A lone tryptophan, set in a helix, is the most distinctive residue of the site considered here on the YCII-related domain-containing protein from Rhodobacterales. Around it lie charged and aliphatic helical residues and two stretches of loop. The binder is a nanobody, numbered sequentially rather than by an antibody scheme. All structures and binding outcomes come from computational prediction, and none has been measured experimentally.

Target sequence: MPVANVVMFEFETSADLENWAEWYKRDGPFPNNEISLFVKTGETSAFGIASYPTEEDRVSGGKLRDALVKGDVPFKIKEIIPFGGPVLVEFIDGVLFPKRVK

Starting nanobody: QVQLVETGGGLVQPGGSLRLSCTASGFTFPVYMMNWVRQAPGKGLEWLSGILGVLGIISYADSVKGRFTISRDNAKNTLYLQMNSLQPDDTAVYFCARNRSLKFSTSVEDLGYWGQGTQVTVSS

Predicted complex (target, then binder):
Amino acid sequence: MPVANVVMFEFETSADLENWAEWYKRDGPFPNNEISLFVKTGETSAFGIASYPTEEDRVSGGKLRDALVKGDVPFKIKEIIPFGGPVLVEFIDGVLFPKRVK
Amino acid sequence: QVQLVETGGGLVQPGGSLRLSCTASGFTFPVYMMNWVRQAPGKGLEWLSGILGVLGIISYADSVKGRFTISRDNAKNTLYLQMNSLQPDDTAVYFCARNRSLKFSTSVEDLGYWGQGTQVTVSS
Repeated sequence: MPVANVVMFEFETSADLENWAEWYKRDGPFPNNEISLFVKTGETSAFGIASYPTEEDRVSGGKLRDALVKGDVPFKIKEIIPFGGPVLVEFIDGVLFPKRVK
Repeated sequence: QVQLVETGGGLVQPGGSLRLSCTASGFTFPVYMMNWVRQAPGKGLEWLSGILGVLGIISYADSVKGRFTISRDNAKNTLYLQMNSLQPDDTAVYFCARNRSLKFSTSVEDLGYWGQGTQVTVSS
């Protein structure tokens, strides 16, 4: 059963939000990430959703994110609020995931 | 702008030791996997070792396991390779390289940023 990080982001400016998105397109996703969404929800706010096959991978993704935002990055984040849990339902292009093995 | 600069190469006698350094800039150094790769004369690229400091993952190629030690100093943005018990077949240009992205890989095809290399020559 996949597990996910769901992360609320508040950026200092709209440019910072866009710079995160551009950086993530270039250097992402985090190791062993299966599905990743970065959804703009306001001028300076966004939700990130990242699914992983295991809890160990989910925890590792969170550690990398936390270390990243403290480092040399082209964006300033005002606040990060992470949540974690199992992915109960996943449809991709109308197909229920994880698929049953044939 | 990602920049990697190797130093510390040179001439050393068989059985000797050498420490290579690589200074990094232009990215968040602790979160990317950093690697050492070498190219012996007339040979292809050989991945030697990689380190992902935030996750505590260190890996070595069998050819150097026990003789070489990778380490990093995140405060100085510097990667190290301590090479002990050097032999003539360790003669090569040694490169510091960062993975192209945050994806974990020990394949040289996934290394996107390279230093200029530093020559190590092991000879009597």

Each mutant is compared with the reference, the best design up to that point. The starting nanobody, which has no reliable pose on the target, is the initial reference.

The first mutant, T28W+Y32N, enlarges one CDR1 side chain and removes the aromatic ring of another. It ranks worse than the reference. Neither design is placed with confidence, so contacts cannot explain the difference.

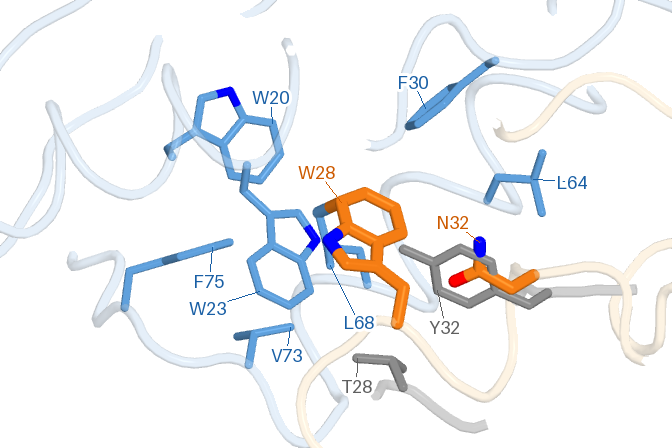
T28W+Y32N, with old side chains in gray, new ones in orange and target residues, including Trp23, Leu68 and Val73, in blue. Throughout, dashed lines are the polar contacts of just the one model drawn; the text counts only contacts that most of the models share.

Y32N alone replaces the same tyrosine with a short amide. The predicted effect is negative. The pose remains unresolved, but the isolated edit suggests that the ring or reach of the binder's Tyr32 is useful.

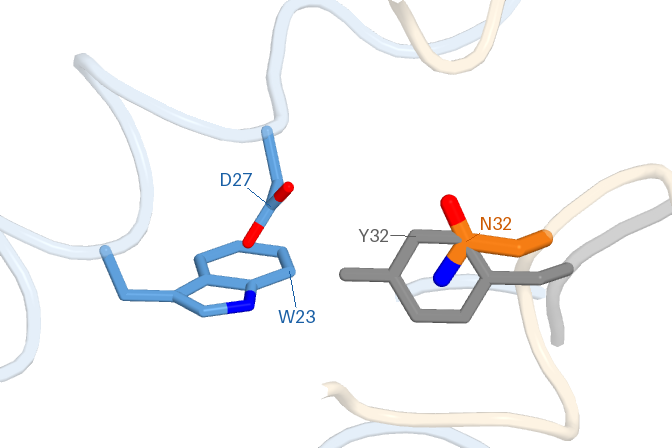
Y32N beside target Trp23 and Asp27.

L55H+L102F exchanges leucines in CDR2 and CDR3 for ring-bearing residues. The pair is predicted to be deleterious. No dependable pose emerges, and the cost cannot be assigned to either edit.

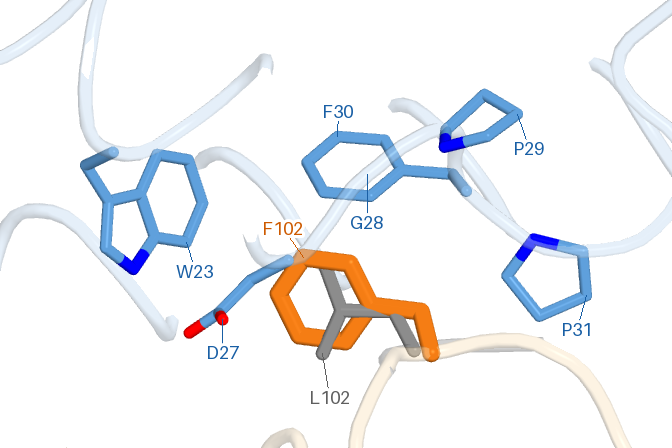
L102F near target Trp23, Asp27 and Phe30.

V31G+S101T removes a side chain in CDR1 and adds a methyl group in CDR3. This mutant ranks better and becomes the reference. It has a defined pose, in which Thr101 rests against target Asp27 and Gly31 grazes target Leu64 and Leu68. The threonine may improve packing, or the glycine may let its loop settle, but this comparison does not separate them.

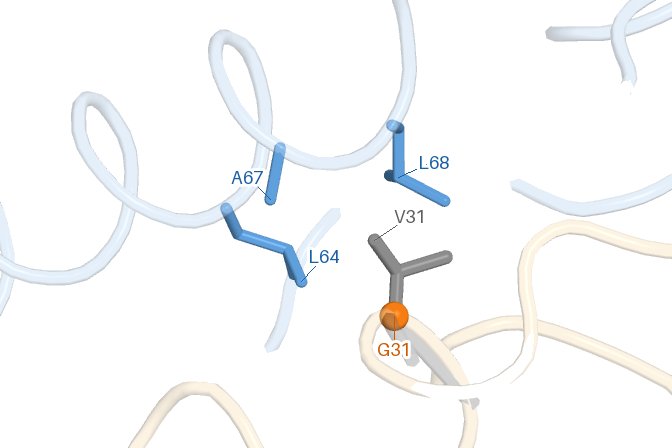
V31G facing target Leu64, Ala67 and Leu68.

V54N puts an amide in CDR2, where valine lies against target Lys63, Leu64 and Ala67. The mutant is predicted to bind far more weakly, and its placement becomes uncertain. This largely aliphatic helix face probably offers an amide little in return for the water it must shed.

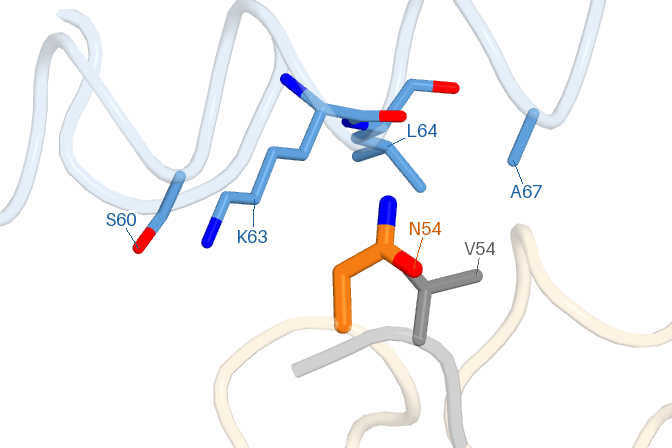
V54N alongside target Ser60, Lys63, Leu64 and Ala67.

T28I+L55Y alters two loops. The binder's Thr28 hydrogen-bonds to the backbone of target Leu68 and Asp72 and sits against Leu68 and Gly71, while its Leu55 meets target Ser60. The mutant ranks worse and has no trustworthy pose. Isoleucine keeps threonine's branching but lacks its hydroxyl, a plausible cost, although the bulkier tyrosine may contribute.

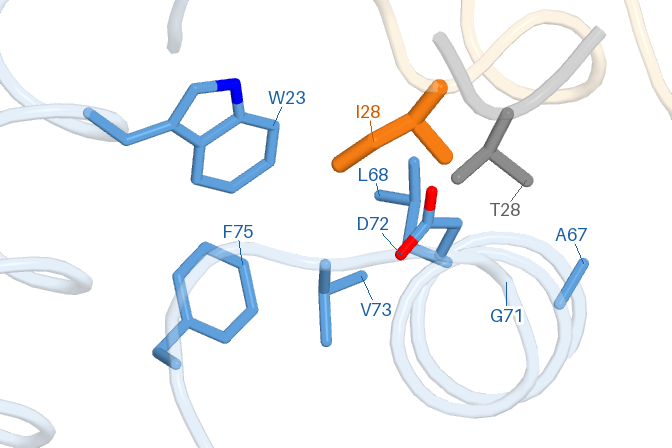
T28I near target Leu68, Gly71, Asp72 and Val73.

In G26R+Y32N, the CDR1 glycine being replaced only brushes target Asp72, whereas the tyrosine hydrogen-bonds to target Trp23 and Asp27 and leans on Asp27 and Leu68. The predicted effect is strongly negative, with no clear pose remaining. Asparagine is probably too short to bridge those partners, consistent with Y32N alone, though the arginine may add its own penalty.

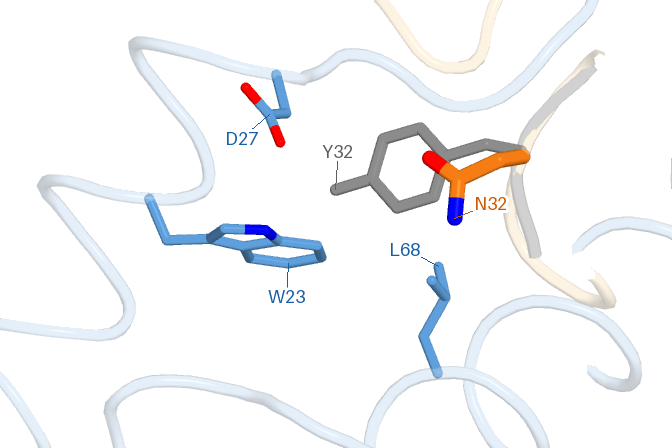
Y32N laid onto the earlier design's pose, with target Trp23, Asp27 and Leu68.

F27H+K103Y changes two peripheral binder residues: Phe27 in CDR1 skims target Asp72, and Lys103 in CDR3 skims target Pro29. The mutant ranks far worse and cannot be placed reliably. Such slight contacts do not account for so large a loss, although Phe27 might help to shape its own loop.

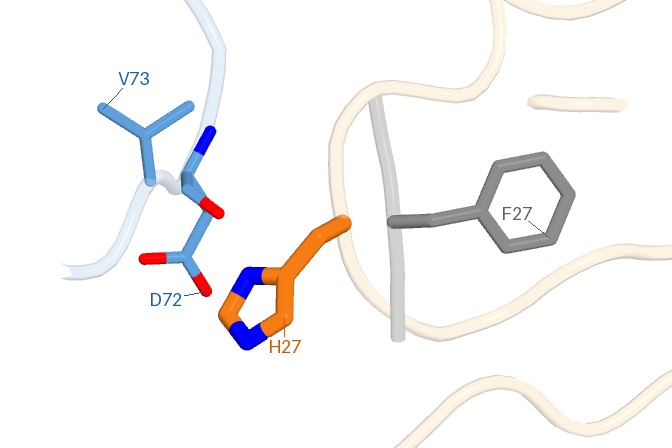
F27H next to target Asp72 and Val73.

T101D+L102D introduces two carboxylates into CDR3. Both original residues contact target Asp27, with which Leu102 also shares a backbone-to-backbone hydrogen bond, and the leucine nestles among target Trp23, Phe30 and Leu68. The pair is predicted to be highly deleterious, and the pose is no longer defined. Repulsion from Asp27 and burial of charge in a hydrophobic pocket are both likely causes.

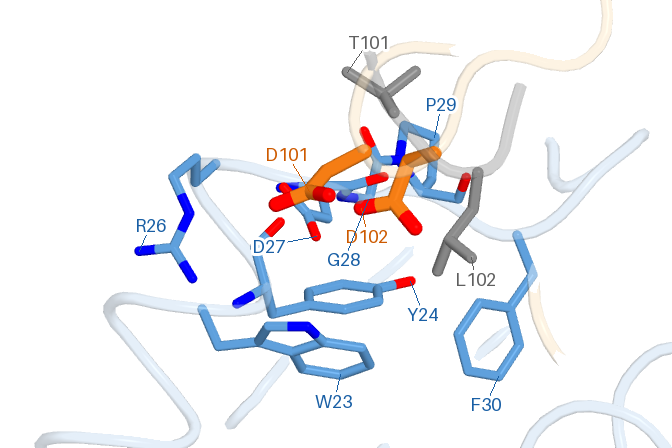
T101D+L102D laid onto the earlier design's pose, with target Trp23, Asp27 and Phe30.

T28L+G31V replaces the threonine that bonds to the target backbone and restores valine where glycine lightly touches target Leu64 and Leu68. Predicted binding is weaker, and the placement is doubtful. As with isoleucine, the missing hydroxyl at binder position 28 is a reasonable suspect, though it is not tested alone.

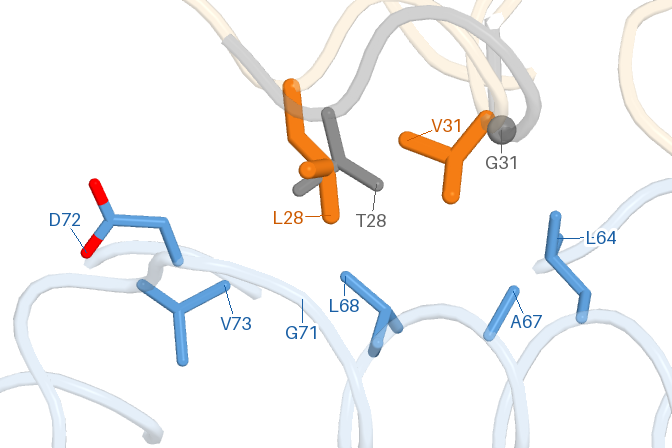
T28L+G31V with target Leu64, Leu68, Gly71 and Asp72.

K103Q substitutes a neutral amide for the lysine that just reaches target Pro29. The modelled interface improves, and the edit is carried forward. Gln103 hydrogen-bonds to the backbone of target Pro29 and Phe30, suggesting that its length and polar tip suit this loop.

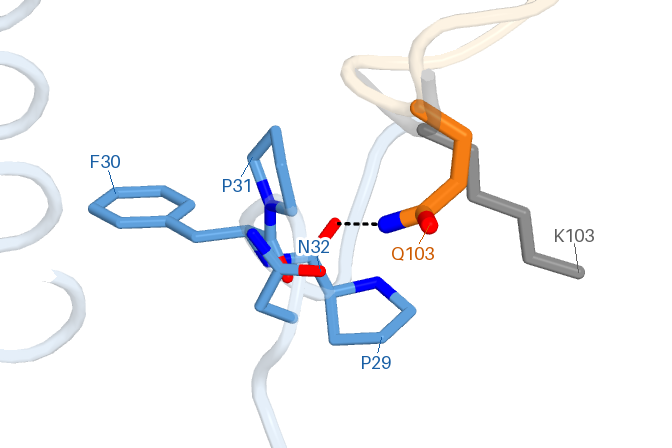
K103Q beside target Pro29, Phe30, Pro31 and Asn32.

G56D adds an acidic side chain at a CDR2 position with no persistent target contact. It is predicted to be beneficial and joins the reference. Asp56 makes no lasting contact either, so the contacts leave the gain unexplained.

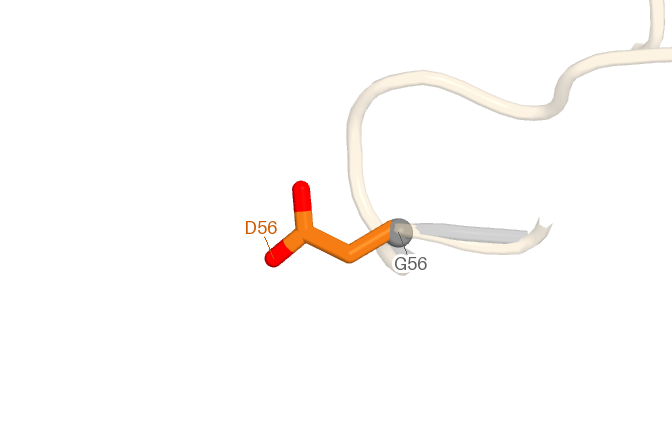
G56D, with no target residue near enough to be drawn.

G31V, now alone, replaces the glycine that grazes target Leu64 and Leu68. The predicted effect is about neutral, and the reference keeps glycine. Val31 packs against target Leu64, Ala67 and Leu68, and the binder's Leu55 reaches target Leu64. However, binder Tyr32 and Leu102 lose target Leu68, and Gln103 loses its bond to target Phe30. These changes may cancel, and the result hints that V31G was not the main source of the earlier paired gain.

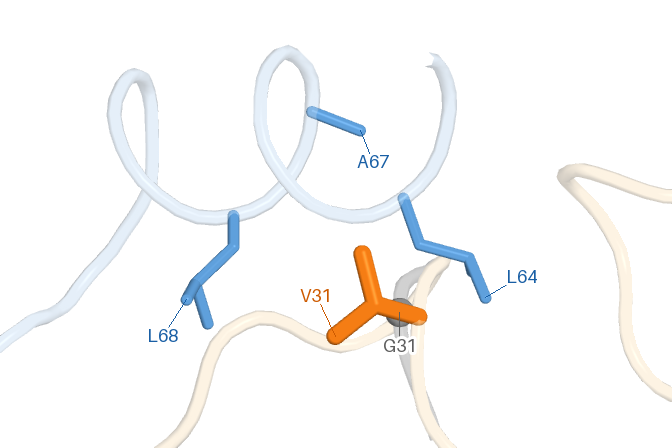
G31V against target Leu64, Ala67 and Leu68.

V54F puts an aromatic ring in place of the valine resting on target Lys63, Leu64 and Ala67. This mutant ranks far worse. Phe54 touches the same residues, so the contacts alone give no reason. Together with V54N, the result suggests that the position needs a side chain both compact and nonpolar.

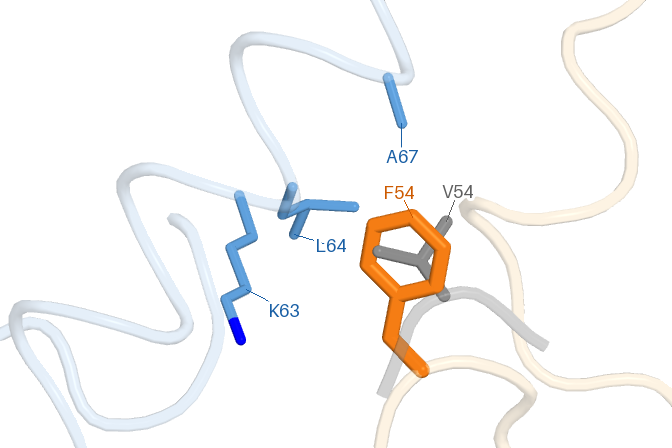
V54F with target Lys63, Leu64 and Ala67.

G31L+Q103W enlarges both the glycine near target Leu64 and Leu68 and the glutamine bonded to target Pro29 and Phe30. The modelled interface deteriorates sharply. Leu31 meets target Ala67 and Leu68, Trp103 spreads along the target from Pro29 to Asn33, and Leu55 gains target Lys63 and Leu64. Meanwhile the glutamine's hydrogen bonds disappear, and binder Thr28 and Tyr32 lose their hold on target Leu68. The added bulk appears to displace interactions worth more than the new packing.

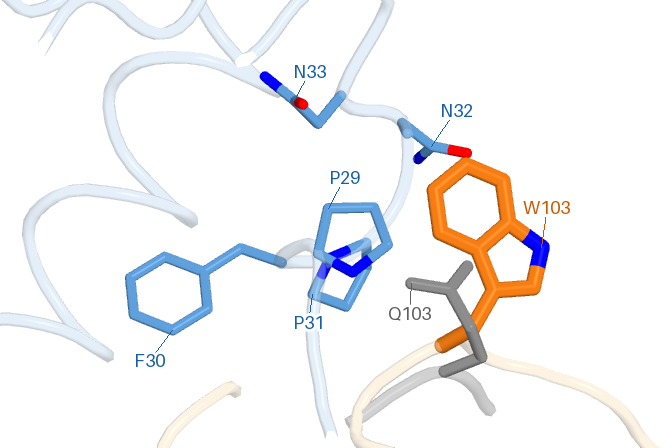
Q103W along the target stretch from Pro29 to Asn33.

G53D+F104P changes a CDR2 glycine with no stable target contact and a CDR3 phenylalanine lying on target Pro31. The mutant is predicted to bind more tightly, and both edits enter the reference. Pro104 keeps the contact with target Pro31, which the binder's Leu55 now shares, while Asp53 finds no steady partner. The bonds from Thr28 to target Asp72 and from Gln103 to target Phe30 are lost. Proline may stiffen CDR3 usefully, but neither edit can be credited alone.

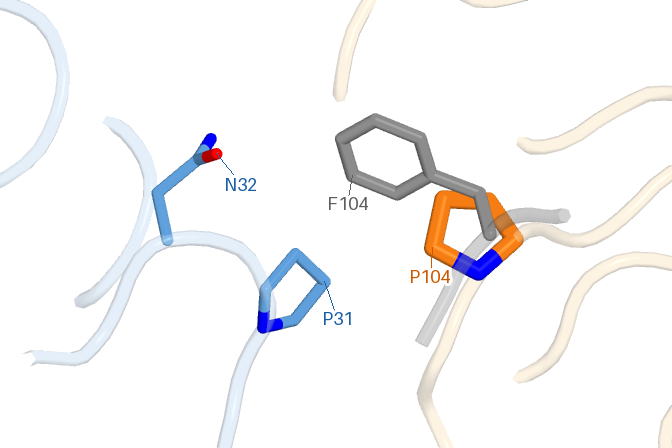
F104P beside target Pro31 and Asn32.

L55F enlarges the CDR2 leucine that contacts target Pro31, Ser60 and Leu64. Its predicted effect is negative. Phe55 retains these partners and adds target Gly61, the bonds to target Asp72 and Phe30 return, and the backbone of Val54 bonds to target Ser60. Against this, Thr28 loses its bond to target Leu68 and Val54 leaves target Ala67. The ring may shift the binder away from its more valuable contacts on that helix.

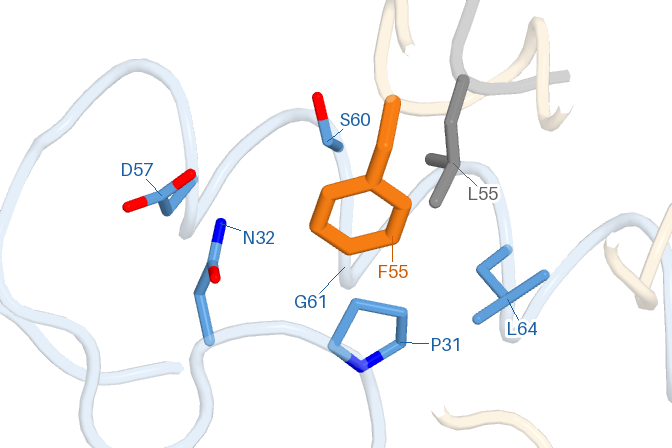
L55F among target Pro31, Ser60, Gly61 and Leu64.

T101E+L102W replaces the threonine on target Asp27 and the leucine held among target Trp23, Asp27, Phe30 and Leu68. Predicted binding is far weaker. Glu101 still contacts target Asp27, and Trp102 keeps the leucine's interactions while adding target Tyr24, Gly28 and Leu64. Yet the salt bridge from binder Arg98 to target Asp27 disappears, as do the hydrogen bonds from Tyr32 to target Trp23 and from Gln103 to target Pro29. Like-charge repulsion, crowding by the indole, or both probably disturb this polar network.

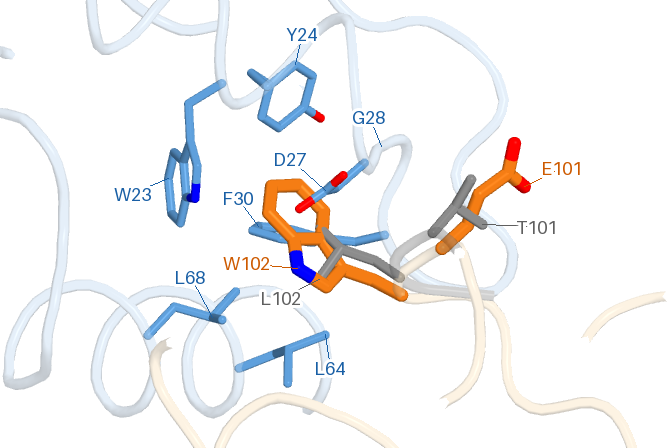
T101E+L102W with target Trp23, Tyr24, Asp27, Phe30 and Leu68.

The best design overall carries V31G+G53D+G56D+S101T+K103Q+F104P. It ranks far better than the start, and its interface is predicted with moderate confidence.

Final nanobody: QVQLVETGGGLVQPGGSLRLSCTASGFTFPGYMMNWVRQAPGKGLEWLSGILDVLDIISYADSVKGRFTISRDNAKNTLYLQMNSLQPDDTAVYFCARNRTLQPSTSVEDLGYWGQGTQVTVSS

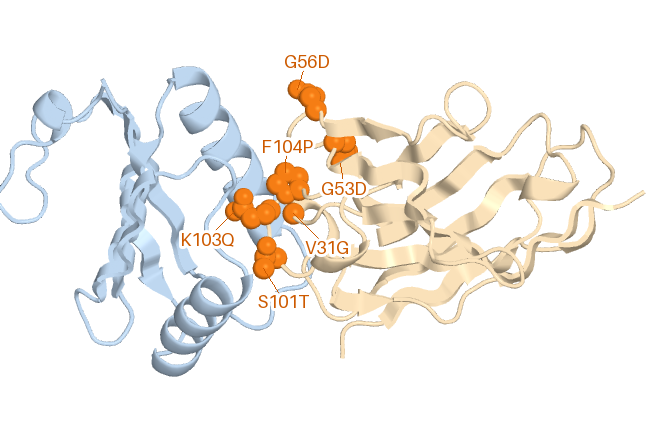
The whole final complex, with the target in pale blue, the binder in pale orange and side chains that differ from the start as orange spheres.

The predictions favor a binder organized around target Trp23 and Asp27. On the binder, this calls for a tyrosine at 32 to hydrogen-bond to both, an arginine at 98 to pair with the aspartate, a small neutral threonine at 101, and a leucine at 102 for the adjoining hydrophobic pocket. Along the target helix from Ser60 to Leu68, they favor modest aliphatic side chains, binder Val54 and Leu55, with Thr28 bonding to the backbone of target Leu68. The target loop from Pro29 to Pro31 is best met by glutamine at binder position 103 and accommodates proline at 104.

Binder position 31 accepts glycine or valine, and aspartates are accommodated at 53 and 56, outside steady contact. The predictions disfavor shortening Tyr32, placing a polar or aromatic residue at 54, and putting a ring at 55. They also disfavor combinations that bring acids next to target Asp27, remove the hydroxyl of binder Thr28, or install large aromatics at binder positions 102 and 103. On this target, side chains that fit and preserve the central hydrogen bonds are expected to serve better than those that simply touch more surface.